Sequential edits to a minibinder against a DUF1428 domain-containing protein

The target was a DUF1428 domain-containing protein from Bacillaceae.

Target sequence: MYTTIYIYRVKRENVESFLDINEKASEIYLANGALEDNTYLADDISGDHGCSGLVDLIDIKDNEVVLFGQTVFRNKSHCEAVMKLVNDDEEINKLFNDMTEIIDLSKVVTASFIKAVN

Starting binder sequence: HMTEAERAAERRRLVRFARNNIGFIKEIRREAGDNPSEELASQERSLMKRLGVVLRELAAVGGEALAAEVLRELQ

In silico complex, binder last:
């Protein structure tokens, strides 16, 4: 299993637009073979049990909402195949352009992970 | 509502999605052989479910015969 994650900081006035664009993009990922595509609103990101919170690691403004996204793939090779198909989709290119009007991509945190053990 | 040209374009797009999913299912089957792991079996079930959704959407835009034809490619 291979997972790519995203942490978004979205201005409050743009959250509805963000969720609409993201939902449409999610359907394109799933249609092209992604196993899962999930998006979550932040609930408690202040840390607990001696752990740092997300608030300690990224700069979150008072007018921003934090969201977590993930896309799940079989493995890295499957991820690369799905991403090639998605990146050639005309609708995804339009959705990407719409997204860049409401969020700053340089403030999106992304990383990929391989399932360590079963 | 969609025009016939838009419906035809959507049918072609959905066929492409269905064929992409079939390709990934066939990869899983080749990797699994006769005795798939639970992980591979679970991945195949997930993609089969997605294929089912895509084929139902294809039928809904006038592509019922195409859906049946594409599904036979899985065999």
């Amino acid at each position: 299993m291979y997972t790519t994650i995203y942490i978004y900081r979205v201005k409050r006035e743009n959250v509805e637009s963000f969720l609409d664009i993201n939902e449409k993009a999610s359907e394109i990922y799933l249609a092209n073979g992604a196993l899962e595509d999930n998006t979550y609103l932040a609930d408690d990101i202040s840390g607990d049990h001696g752990c740092s919170g997300l608030v300690d690691l990224i700069d979150i403004k008072d007018n921003e909402v934090v969201l977590f996204g993930q896309t799940v793939f079989r493995n890295k090779s499957h991820c690369e195949a799905v991403m090639k198909l998605v990146n050639d989709d005309e609708e995804i290119n339009k959705l990407f352009n719409d997204m860049t009007e409401i969020i700053d991509l340089s403030k999106v945190v992304t990383a990929s992970f391989i399932k360590a053990v079963n | 509502h969609m025009t016939e040209a838009e419906r035809a374009a959507e049918r072609r797009r959905l066929v492409r999605f269905a064929r992409n999913n079939i390709g990934f299912i066939k990869e899983i089957r080749r990797e699994a052989g006769d005795n798939p792991s639970e992980e591979l079996a679970s991945q195949e079930r997930s993609l089969m479910k997605r294929l089912g959704v895509v084929l139902r959407e294809l039928a809904a835009v006038g592509g019922e015969a195409l859906a049946a034809e594409v599904l036979r490619e899985l065999q």

All structures and changes in binding came from computational assessment of predicted interfaces, and none was measured.

Mutant 1. The starting design, which served as the first reference, received p.Gln43Met and p.Arg50Leu in helix 2. Gln43 had lain against target Leu35 and Arg74, hydrogen-bonding to the latter, and Arg50 had rested on target Leu30 and Ala31. Put simply, the pair was predicted to make the binder hold the target far less tightly. No reliable binding arrangement emerged. Methionine could not have replaced the glutamine's hydrogen bond, which may have contributed, but the effects of the two edits were not separated.

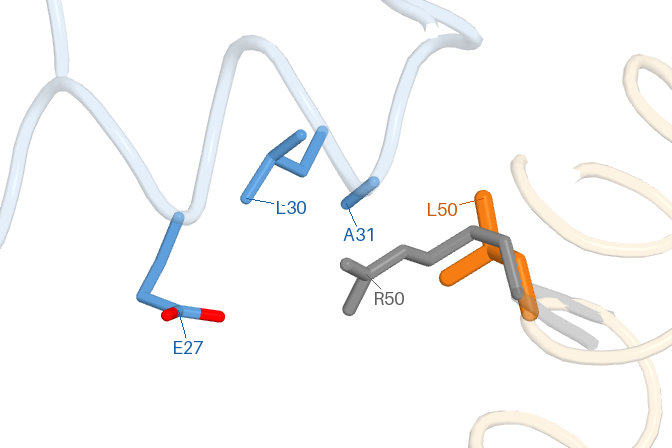
Edit p.Arg50Leu laid onto the reference pose, with the old side chain in gray, the new one in orange and target Glu27, Leu30 and Ala31 in blue. Only one of the repeated predictions is pictured each time, with dashes for its possible hydrogen bonds; a bond that most other predictions lack is treated as absent in the text.

Mutant 2. The edit p.Arg13Asn replaced a helix 1 arginine that had formed salt bridges with target Asp89 and Glu91. Introducing it decreased the binder's predicted affinity. Asn13 made no persistent contact, presumably because it was short and uncharged. Binder Arg16 took up a salt bridge with target Asp89, and binder Asn20 gained a hydrogen bond to target Asn32, but these apparently did not make up the loss.

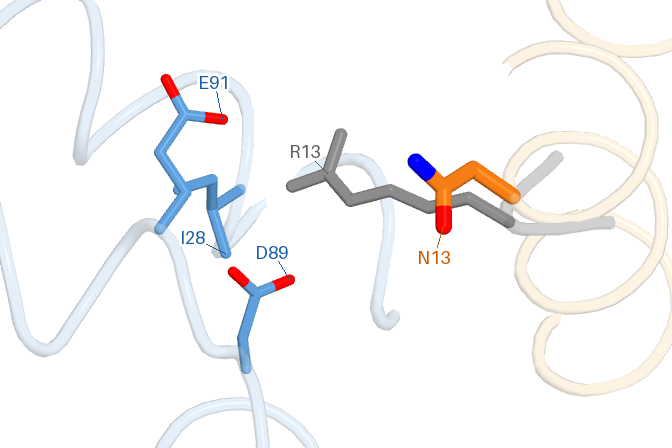
Edit p.Arg13Asn with target Ile28, Asp89 and Glu91.

Mutant 3. The edits p.Ser46Tyr and p.Arg50Tyr placed two aromatic rings on helix 2. Ser46 had only grazed target Leu35, whereas Arg50 had lain against target Leu30 and Ala31. The prediction marked this mutant as probably a much worse binder. Its position on the target was uncertain. Two bulky rings one helical turn apart may have crowded the interface, although either edit alone could have been responsible.

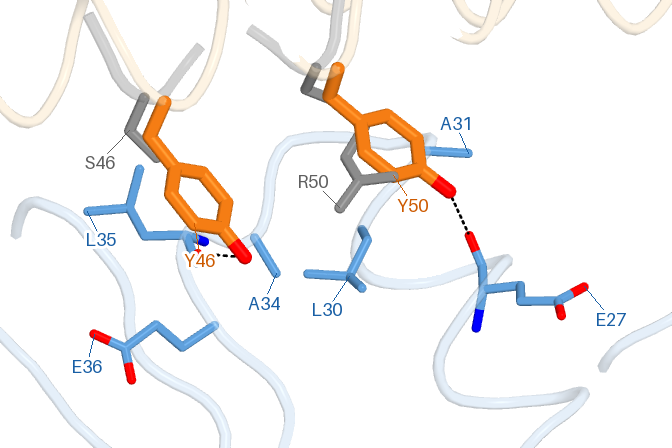
Edits p.Ser46Tyr and p.Arg50Tyr with target Glu27, Leu30, Ala31, Ala34, Leu35 and Glu36.

Mutant 4. The edit p.Phe17Ala removed a helix 1 ring that had covered target Ala31 and Asn32. Predicted binding by this variant trailed far behind that of the reference. Ala17 still touched Ala31 but no longer reached Asn32, and binder Val54 came into contact with Ala31. A methyl group probably buried too little of this target helix to stand in for the ring.

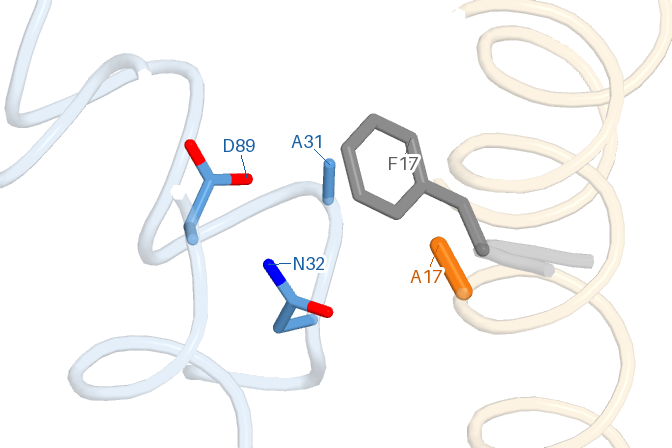
Edit p.Phe17Ala with target Ala31, Asn32 and Asp89.

Mutant 5. Helix 1 received p.Glu10Arg and p.Glu31Asn. Glu10 had made no consistent contact with the target, while Glu31 had formed a salt bridge with target Arg74. Introduced into the reference, the edits produced a large loss in computed binding. No dependable complex was obtained. Removal of the charge that paired with Arg74 was a plausible cause, but an effect of the new arginine could not be excluded.

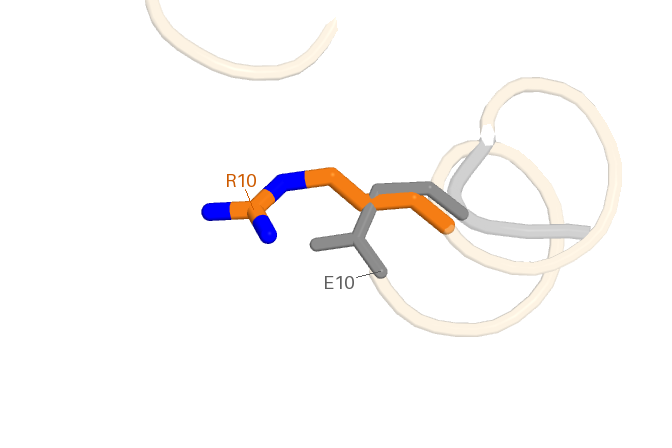
Edit p.Glu10Arg laid onto the reference pose, with no target residue near enough to be drawn.

Mutant 6. The edits p.Glu31Pro and p.Arg50Val altered one residue in each helix. Glu31 had paired with target Arg74, and Arg50 had contacted target Leu30 and Ala31. In short, the edited binder was expected to stick far less tightly, and it could not be placed with confidence. Proline lacks the backbone amide hydrogen used in helical bonding, and β-branched valine is a weak helix former, so less stable helices may have compounded the loss of the original side chains.

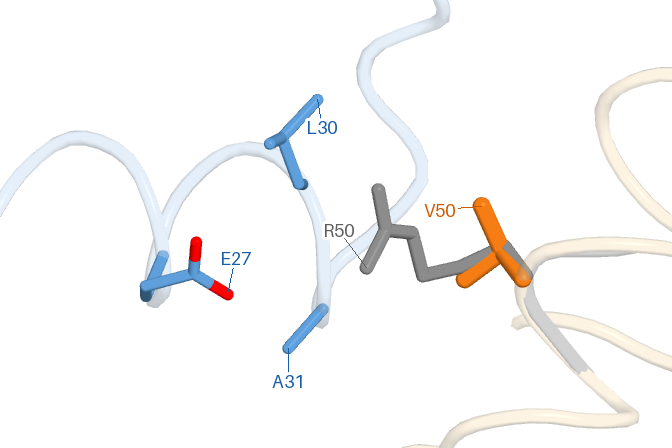
Edit p.Arg50Val on the reference pose, with target Glu27, Leu30 and Ala31.

Mutant 7. The edit p.Arg13Lys in helix 1 was combined with p.Leu40Tyr in helix 2. Arg13 had bridged to target Asp89 and Glu91, and Leu40 had brushed target Arg74. Introducing the pair lowered the modelled affinity. Tyr40 remained as marginal a contact as the leucine, and Lys13 only skimmed Glu91. This suggested that positive charge could not substitute for the reach and broad guanidinium group of arginine, though the lysine was not tested alone.

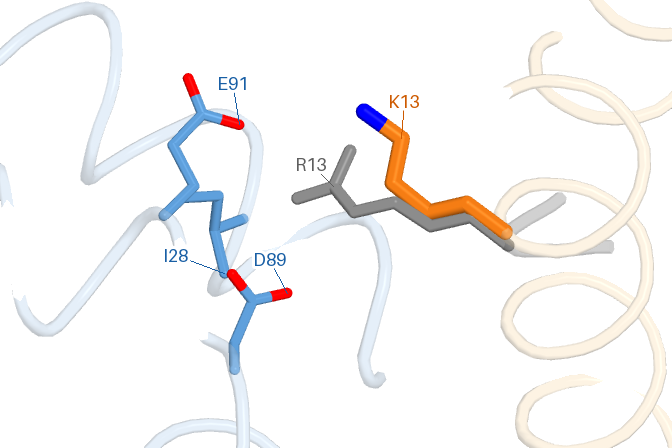
Edit p.Arg13Lys with target Ile28, Asp89 and Glu91.

Mutant 8. The edits p.Asn20Trp and p.Gln43Asn enlarged a helix 1 side chain and shortened one in helix 2. Asn20 had touched target Leu85, and Gln43 had contacted target Leu35 and hydrogen-bonded to target Arg74. By computation, this was probably a far poorer binder. With no trustworthy pose, it remained open whether tryptophan was too large for the space beside Leu85, asparagine too short to reach Arg74, or both.

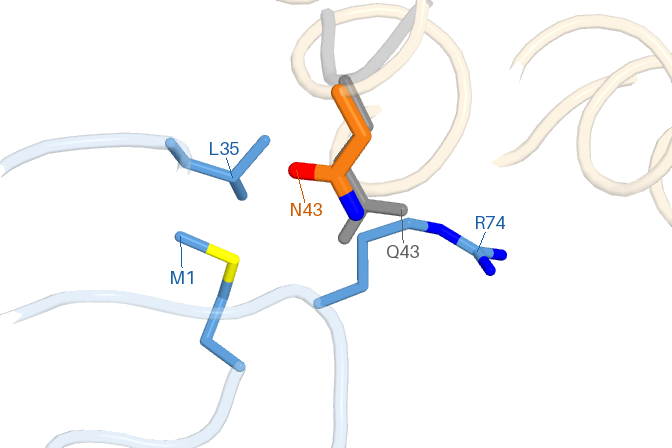
Edit p.Gln43Asn on the reference pose, with target Met1, Leu35 and Arg74.

Mutant 9. The edit p.Phe17Tyr added a hydroxyl to the helix 1 ring that had rested on target Ala31 and Asn32. Predicted binding by this variant surpassed that of the reference, and it became the new reference. Tyr17 kept both contacts and hydrogen-bonded to Asp89 in a target loop, while binder Arg13 lost its salt bridge to that aspartate. The benefit probably came from adding a polar bond without giving up the surface covered by the ring.

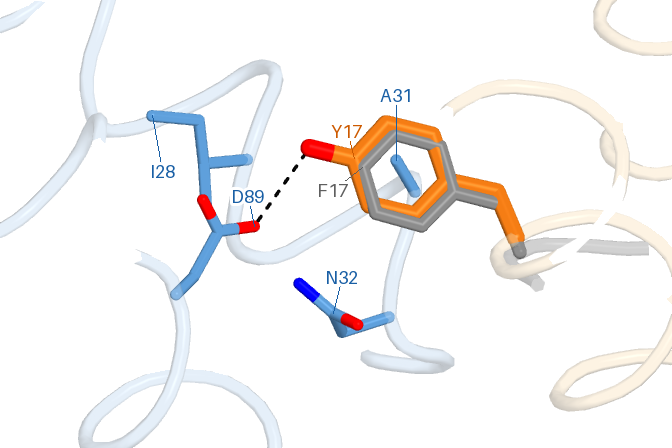
Edit p.Phe17Tyr with target Ile28, Ala31, Asn32 and Asp89.

Mutant 10. The edit p.Ile28Tyr in helix 1 accompanied p.Arg50Glu in helix 2. Ile28 had leaned on target Arg74, and in this reference Arg50 had formed a salt bridge with target Glu27 besides touching Leu30 and Ala31. Introduced together, the edits caused a large drop in predicted binding, leaving no well-defined complex. Glutamate may have been repelled by Glu27, and tyrosine may have fitted poorly against Arg74, but neither effect was isolated.

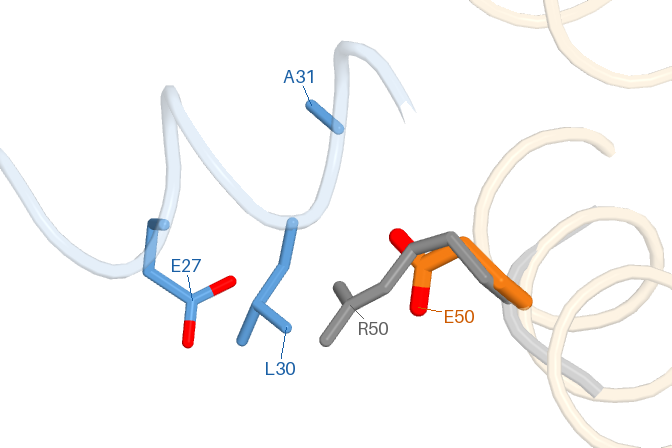
Edit p.Arg50Glu on the reference pose, with target Glu27, Leu30 and Ala31.

Mutant 11. The edit p.Glu10Leu replaced a helix 1 glutamate that had no lasting contact with the target. Put simply, it made the binder stick more tightly in the prediction, and it was carried forward alongside Tyr17. Leu10 made no lasting contact either, so the contacts did not explain the gain. An indirect effect on helix stability or overall charge was possible.

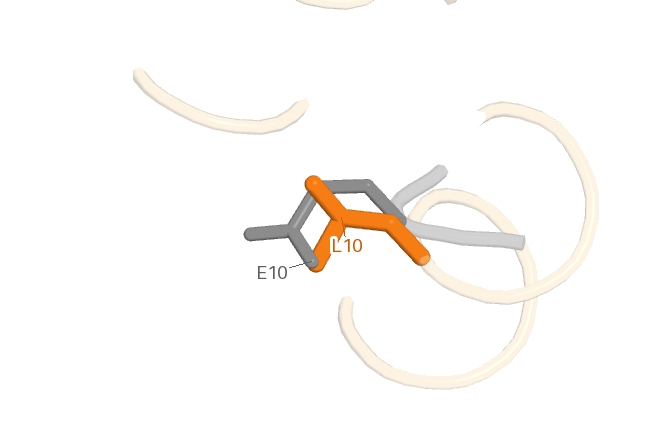
Edit p.Glu10Leu, with no target residue near enough to be drawn.

Mutant 12. The edit p.Phe24Gln exchanged a helix 1 ring for a polar amide. Phe24 had nestled among target Gly33, His78, Ala81, Val82 and Leu85. Introducing glutamine greatly decreased the predicted affinity. Gln24 touched Gly33 and hydrogen-bonded to His78 but left the other three residues, suggesting that a polar bond was poor compensation for hydrophobic burial. Elsewhere, binder Tyr17 traded target Asn32 for Ile28, binder Gln43 lost its hydrogen bond to target Arg74, and binder Leu47 parted from target Leu35. Binder Glu57 also approached the like-charged target Glu27.

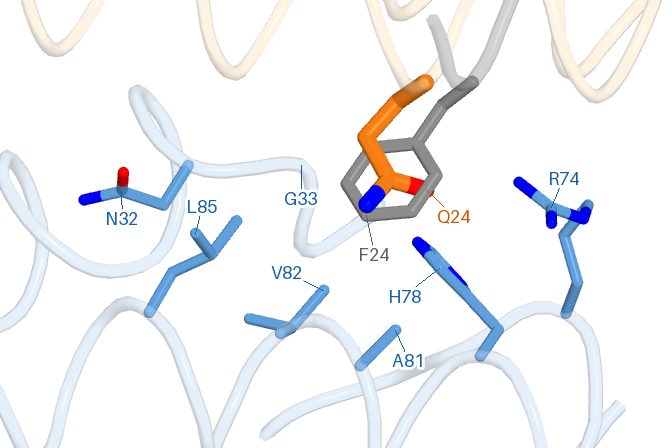
Edit p.Phe24Gln with target Asn32, Gly33, Arg74, His78, Ala81, Val82 and Leu85.

Mutant 13. The edits p.Asn20His and p.Ser46Thr enlarged one side chain in each helix. Asn20 had hydrogen-bonded to target Asn32 and touched target Leu85, and Ser46 had scarcely reached target Leu35. The prediction marked this mutant as probably a better binder, and both edits entered the reference. His20 preserved the asparagine's contacts, while Thr46 settled against Leu35. Binder Arg50 lost its salt bridge with target Glu27 and its contact with target Ala31. The added methyl group of threonine offered a plausible explanation, although the gain could be assigned only to the pair.

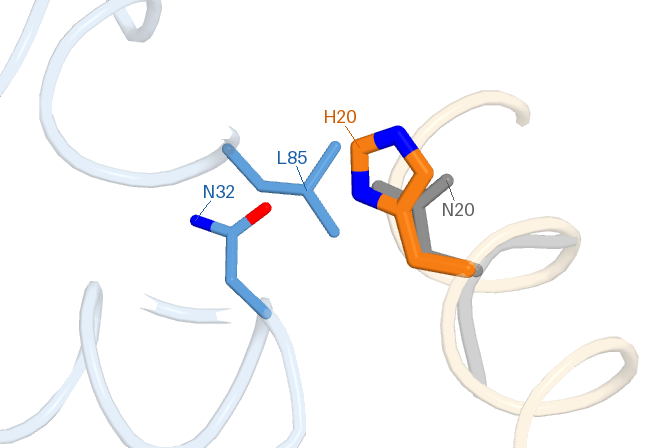
Edit p.Asn20His with target Asn32 and Leu85.

Mutant 14. The edit p.Arg50Ala truncated a helix 2 arginine that by then lay along target Leu30 and hydrogen-bonded to the backbone of target Leu30 and Ala34. Modelled binding by this variant fell short of that of the reference. Ala50 made only glancing contact with Leu30. The loss probably reflected the removal of both the long aliphatic stem and the donors that had reached the target backbone.

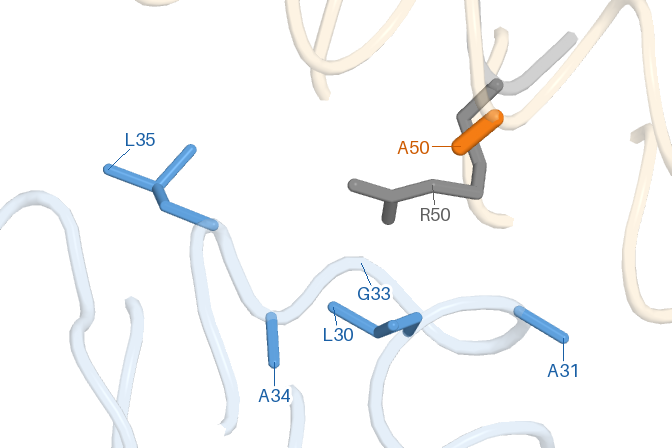
Edit p.Arg50Ala with target Leu30, Ala31, Gly33, Ala34 and Leu35.

Mutant 15. The edit p.Glu31Pro was made alone, at the helix 1 glutamate that had paired with target Arg74. Introduced into the reference, it produced a large loss in predicted binding, and no credible pose was found. Proline was thus sufficient for such a loss without the valine of mutant 6. It removed the negative charge and probably disturbed the helix, and these two effects could not be told apart.

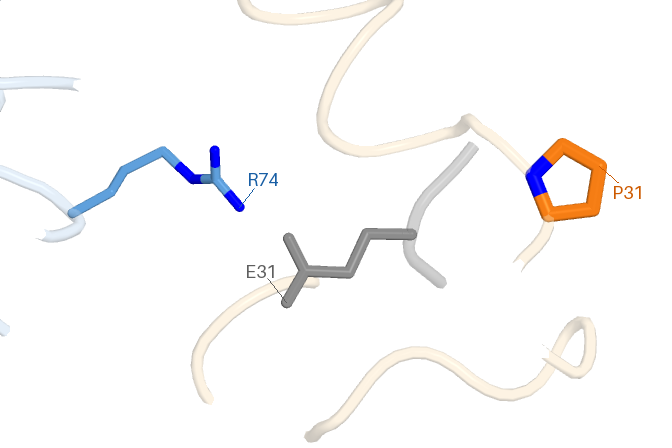
Edit p.Glu31Pro on the reference pose, with target Arg74.

Mutant 16. Helix 1 received p.Arg13Tyr and p.Phe24Gln. Arg13 had lain against target Glu91 in a salt bridge, and Phe24 had occupied the patch formed by target Gly33, His78, Ala81, Val82 and Leu85. In plain terms, the binder was predicted to grip the target far less tightly. Its placement was unresolved. Gln24 had already been very costly alone, and loss of the charge at position 13 may have added to the damage.

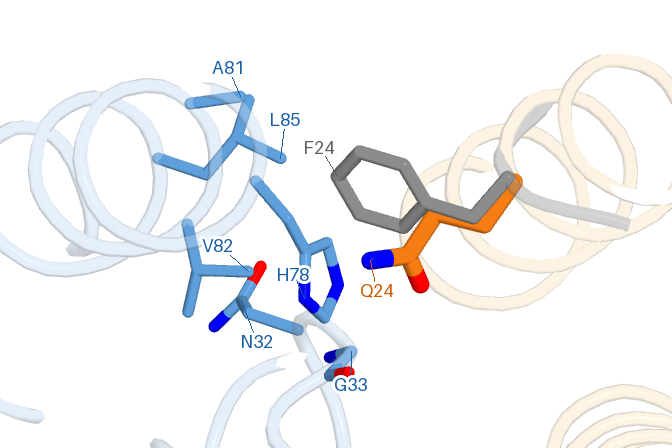
Edit p.Phe24Gln on the reference pose, with target Asn32, Gly33, His78, Ala81, Val82 and Leu85.

Mutant 17. The edits p.Arg13Lys and p.Glu31Tyr changed helix 1 residues that had formed salt bridges with target Glu91 and Arg74, respectively. Introducing them sharply decreased the computed affinity, and no reliable contacts could be assigned. Lysine had engaged Glu91 poorly in mutant 7, and tyrosine offered Arg74 no negative charge, so the helix may have been loosened at both ends of its contact surface.

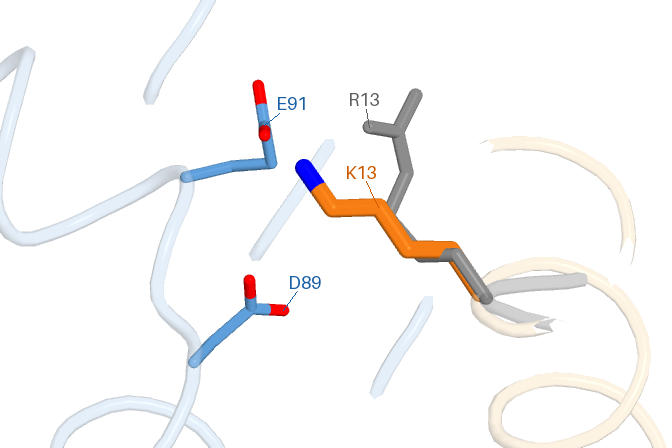
Edit p.Arg13Lys on the reference pose, with target Asp89 and Glu91.

Mutant 18. The edit p.His20Asn restored the starting residue in helix 1, and p.Gln43Glu added a negative charge to helix 2. His20 had contacted target Asn32 and Leu85, and Gln43 had touched target Leu35 and hydrogen-bonded to target Arg74. By prediction, this was probably a neutral change, and the reference was retained. Asn20 made the same contacts as histidine, while Glu43 formed a salt bridge with Arg74 but no longer rested on Leu35. The new ion pair may have balanced the lost packing, or the two edits may have offset each other.

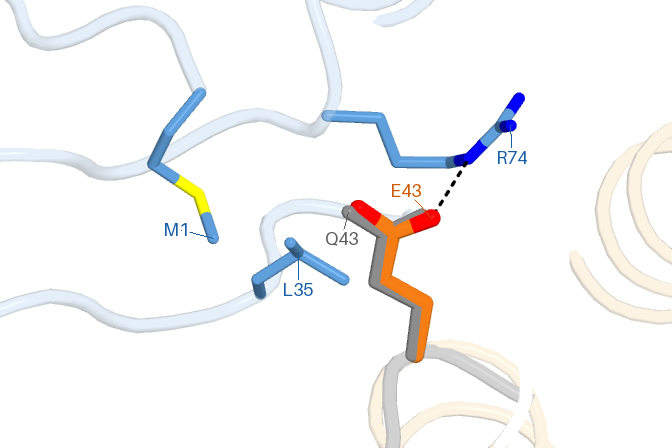
Edit p.Gln43Glu with target Met1, Leu35 and Arg74.

Mutant 19. The edit p.Phe24Pro replaced the helix 1 ring that had sat between target Gly33 and the target helix bearing His78, Ala81, Val82 and Leu85. Predicted binding by this variant lagged far behind that of the reference, and no convincing complex formed. Proline probably both left the hydrophobic patch unfilled and distorted the helix that carried much of the interface.

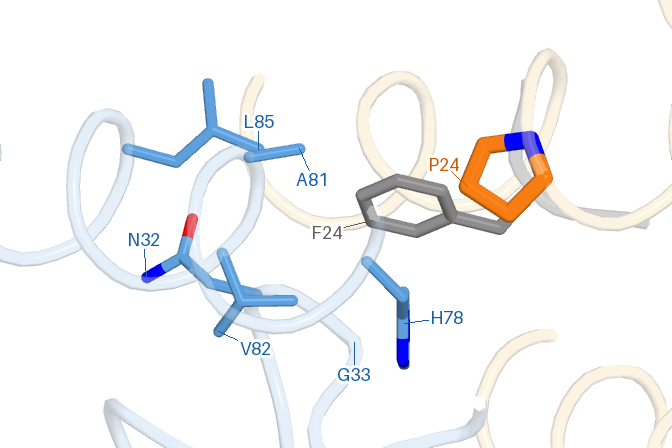
Edit p.Phe24Pro on the reference pose, with target Asn32, Gly33, His78, Ala81, Val82 and Leu85.

The best design overall was mutant 13, which carried p.Glu10Leu, p.Phe17Tyr, p.Asn20His and p.Ser46Thr. It was predicted to bind far better than the starting design, and its interface was modelled with confidence.

Final binder sequence: HMTEAERAALRRRLVRYARHNIGFIKEIRREAGDNPSEELASQERTLMKRLGVVLRELAAVGGEALAAEVLRELQ

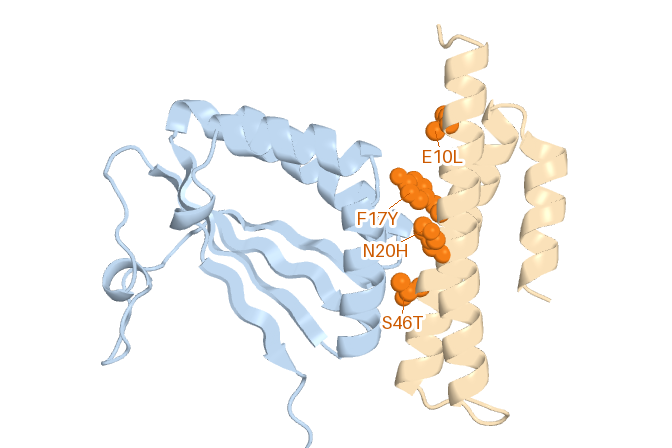
The whole final complex, with the target in pale blue, the binder in pale orange and the side chains that differ from the start as orange spheres.

Taken together, the predictions favored a binder anchored by two aromatic residues on helix 1. Phe24 covered the largely hydrophobic patch of target Gly33, His78, Ala81, Val82 and Leu85. Position 17 called for a ring over target Ala31 and Asn32, preferably tyrosine, which also bonded to target Asp89. Between them, binder Asn21 bonded to the backbone of target Ala31, and either histidine or asparagine at position 20 engaged target Asn32 and Leu85. Complementary charges were favored on the flanks, with binder Arg13 facing target Glu91 and binder Glu31 facing target Arg74, against which binder Ile28 also lay. Leucine was preferred to glutamate at position 10 for reasons the contacts did not reveal.

On helix 2, the favored designs presented glutamine at position 43 to target Arg74, with glutamate tolerated in the one combination tried. They also set Thr46 and Leu47 against target Leu35 and extended Arg50 to the backbone of target Leu30 and Ala34. The predictions disfavored removing either aromatic ring, shortening Arg13 or Arg50, and placing proline at position 24 or 31. Large aromatic residues at positions 20, 28 and 46 also accompanied heavy predicted losses, but only in double mutants, so the evidence against them was weaker.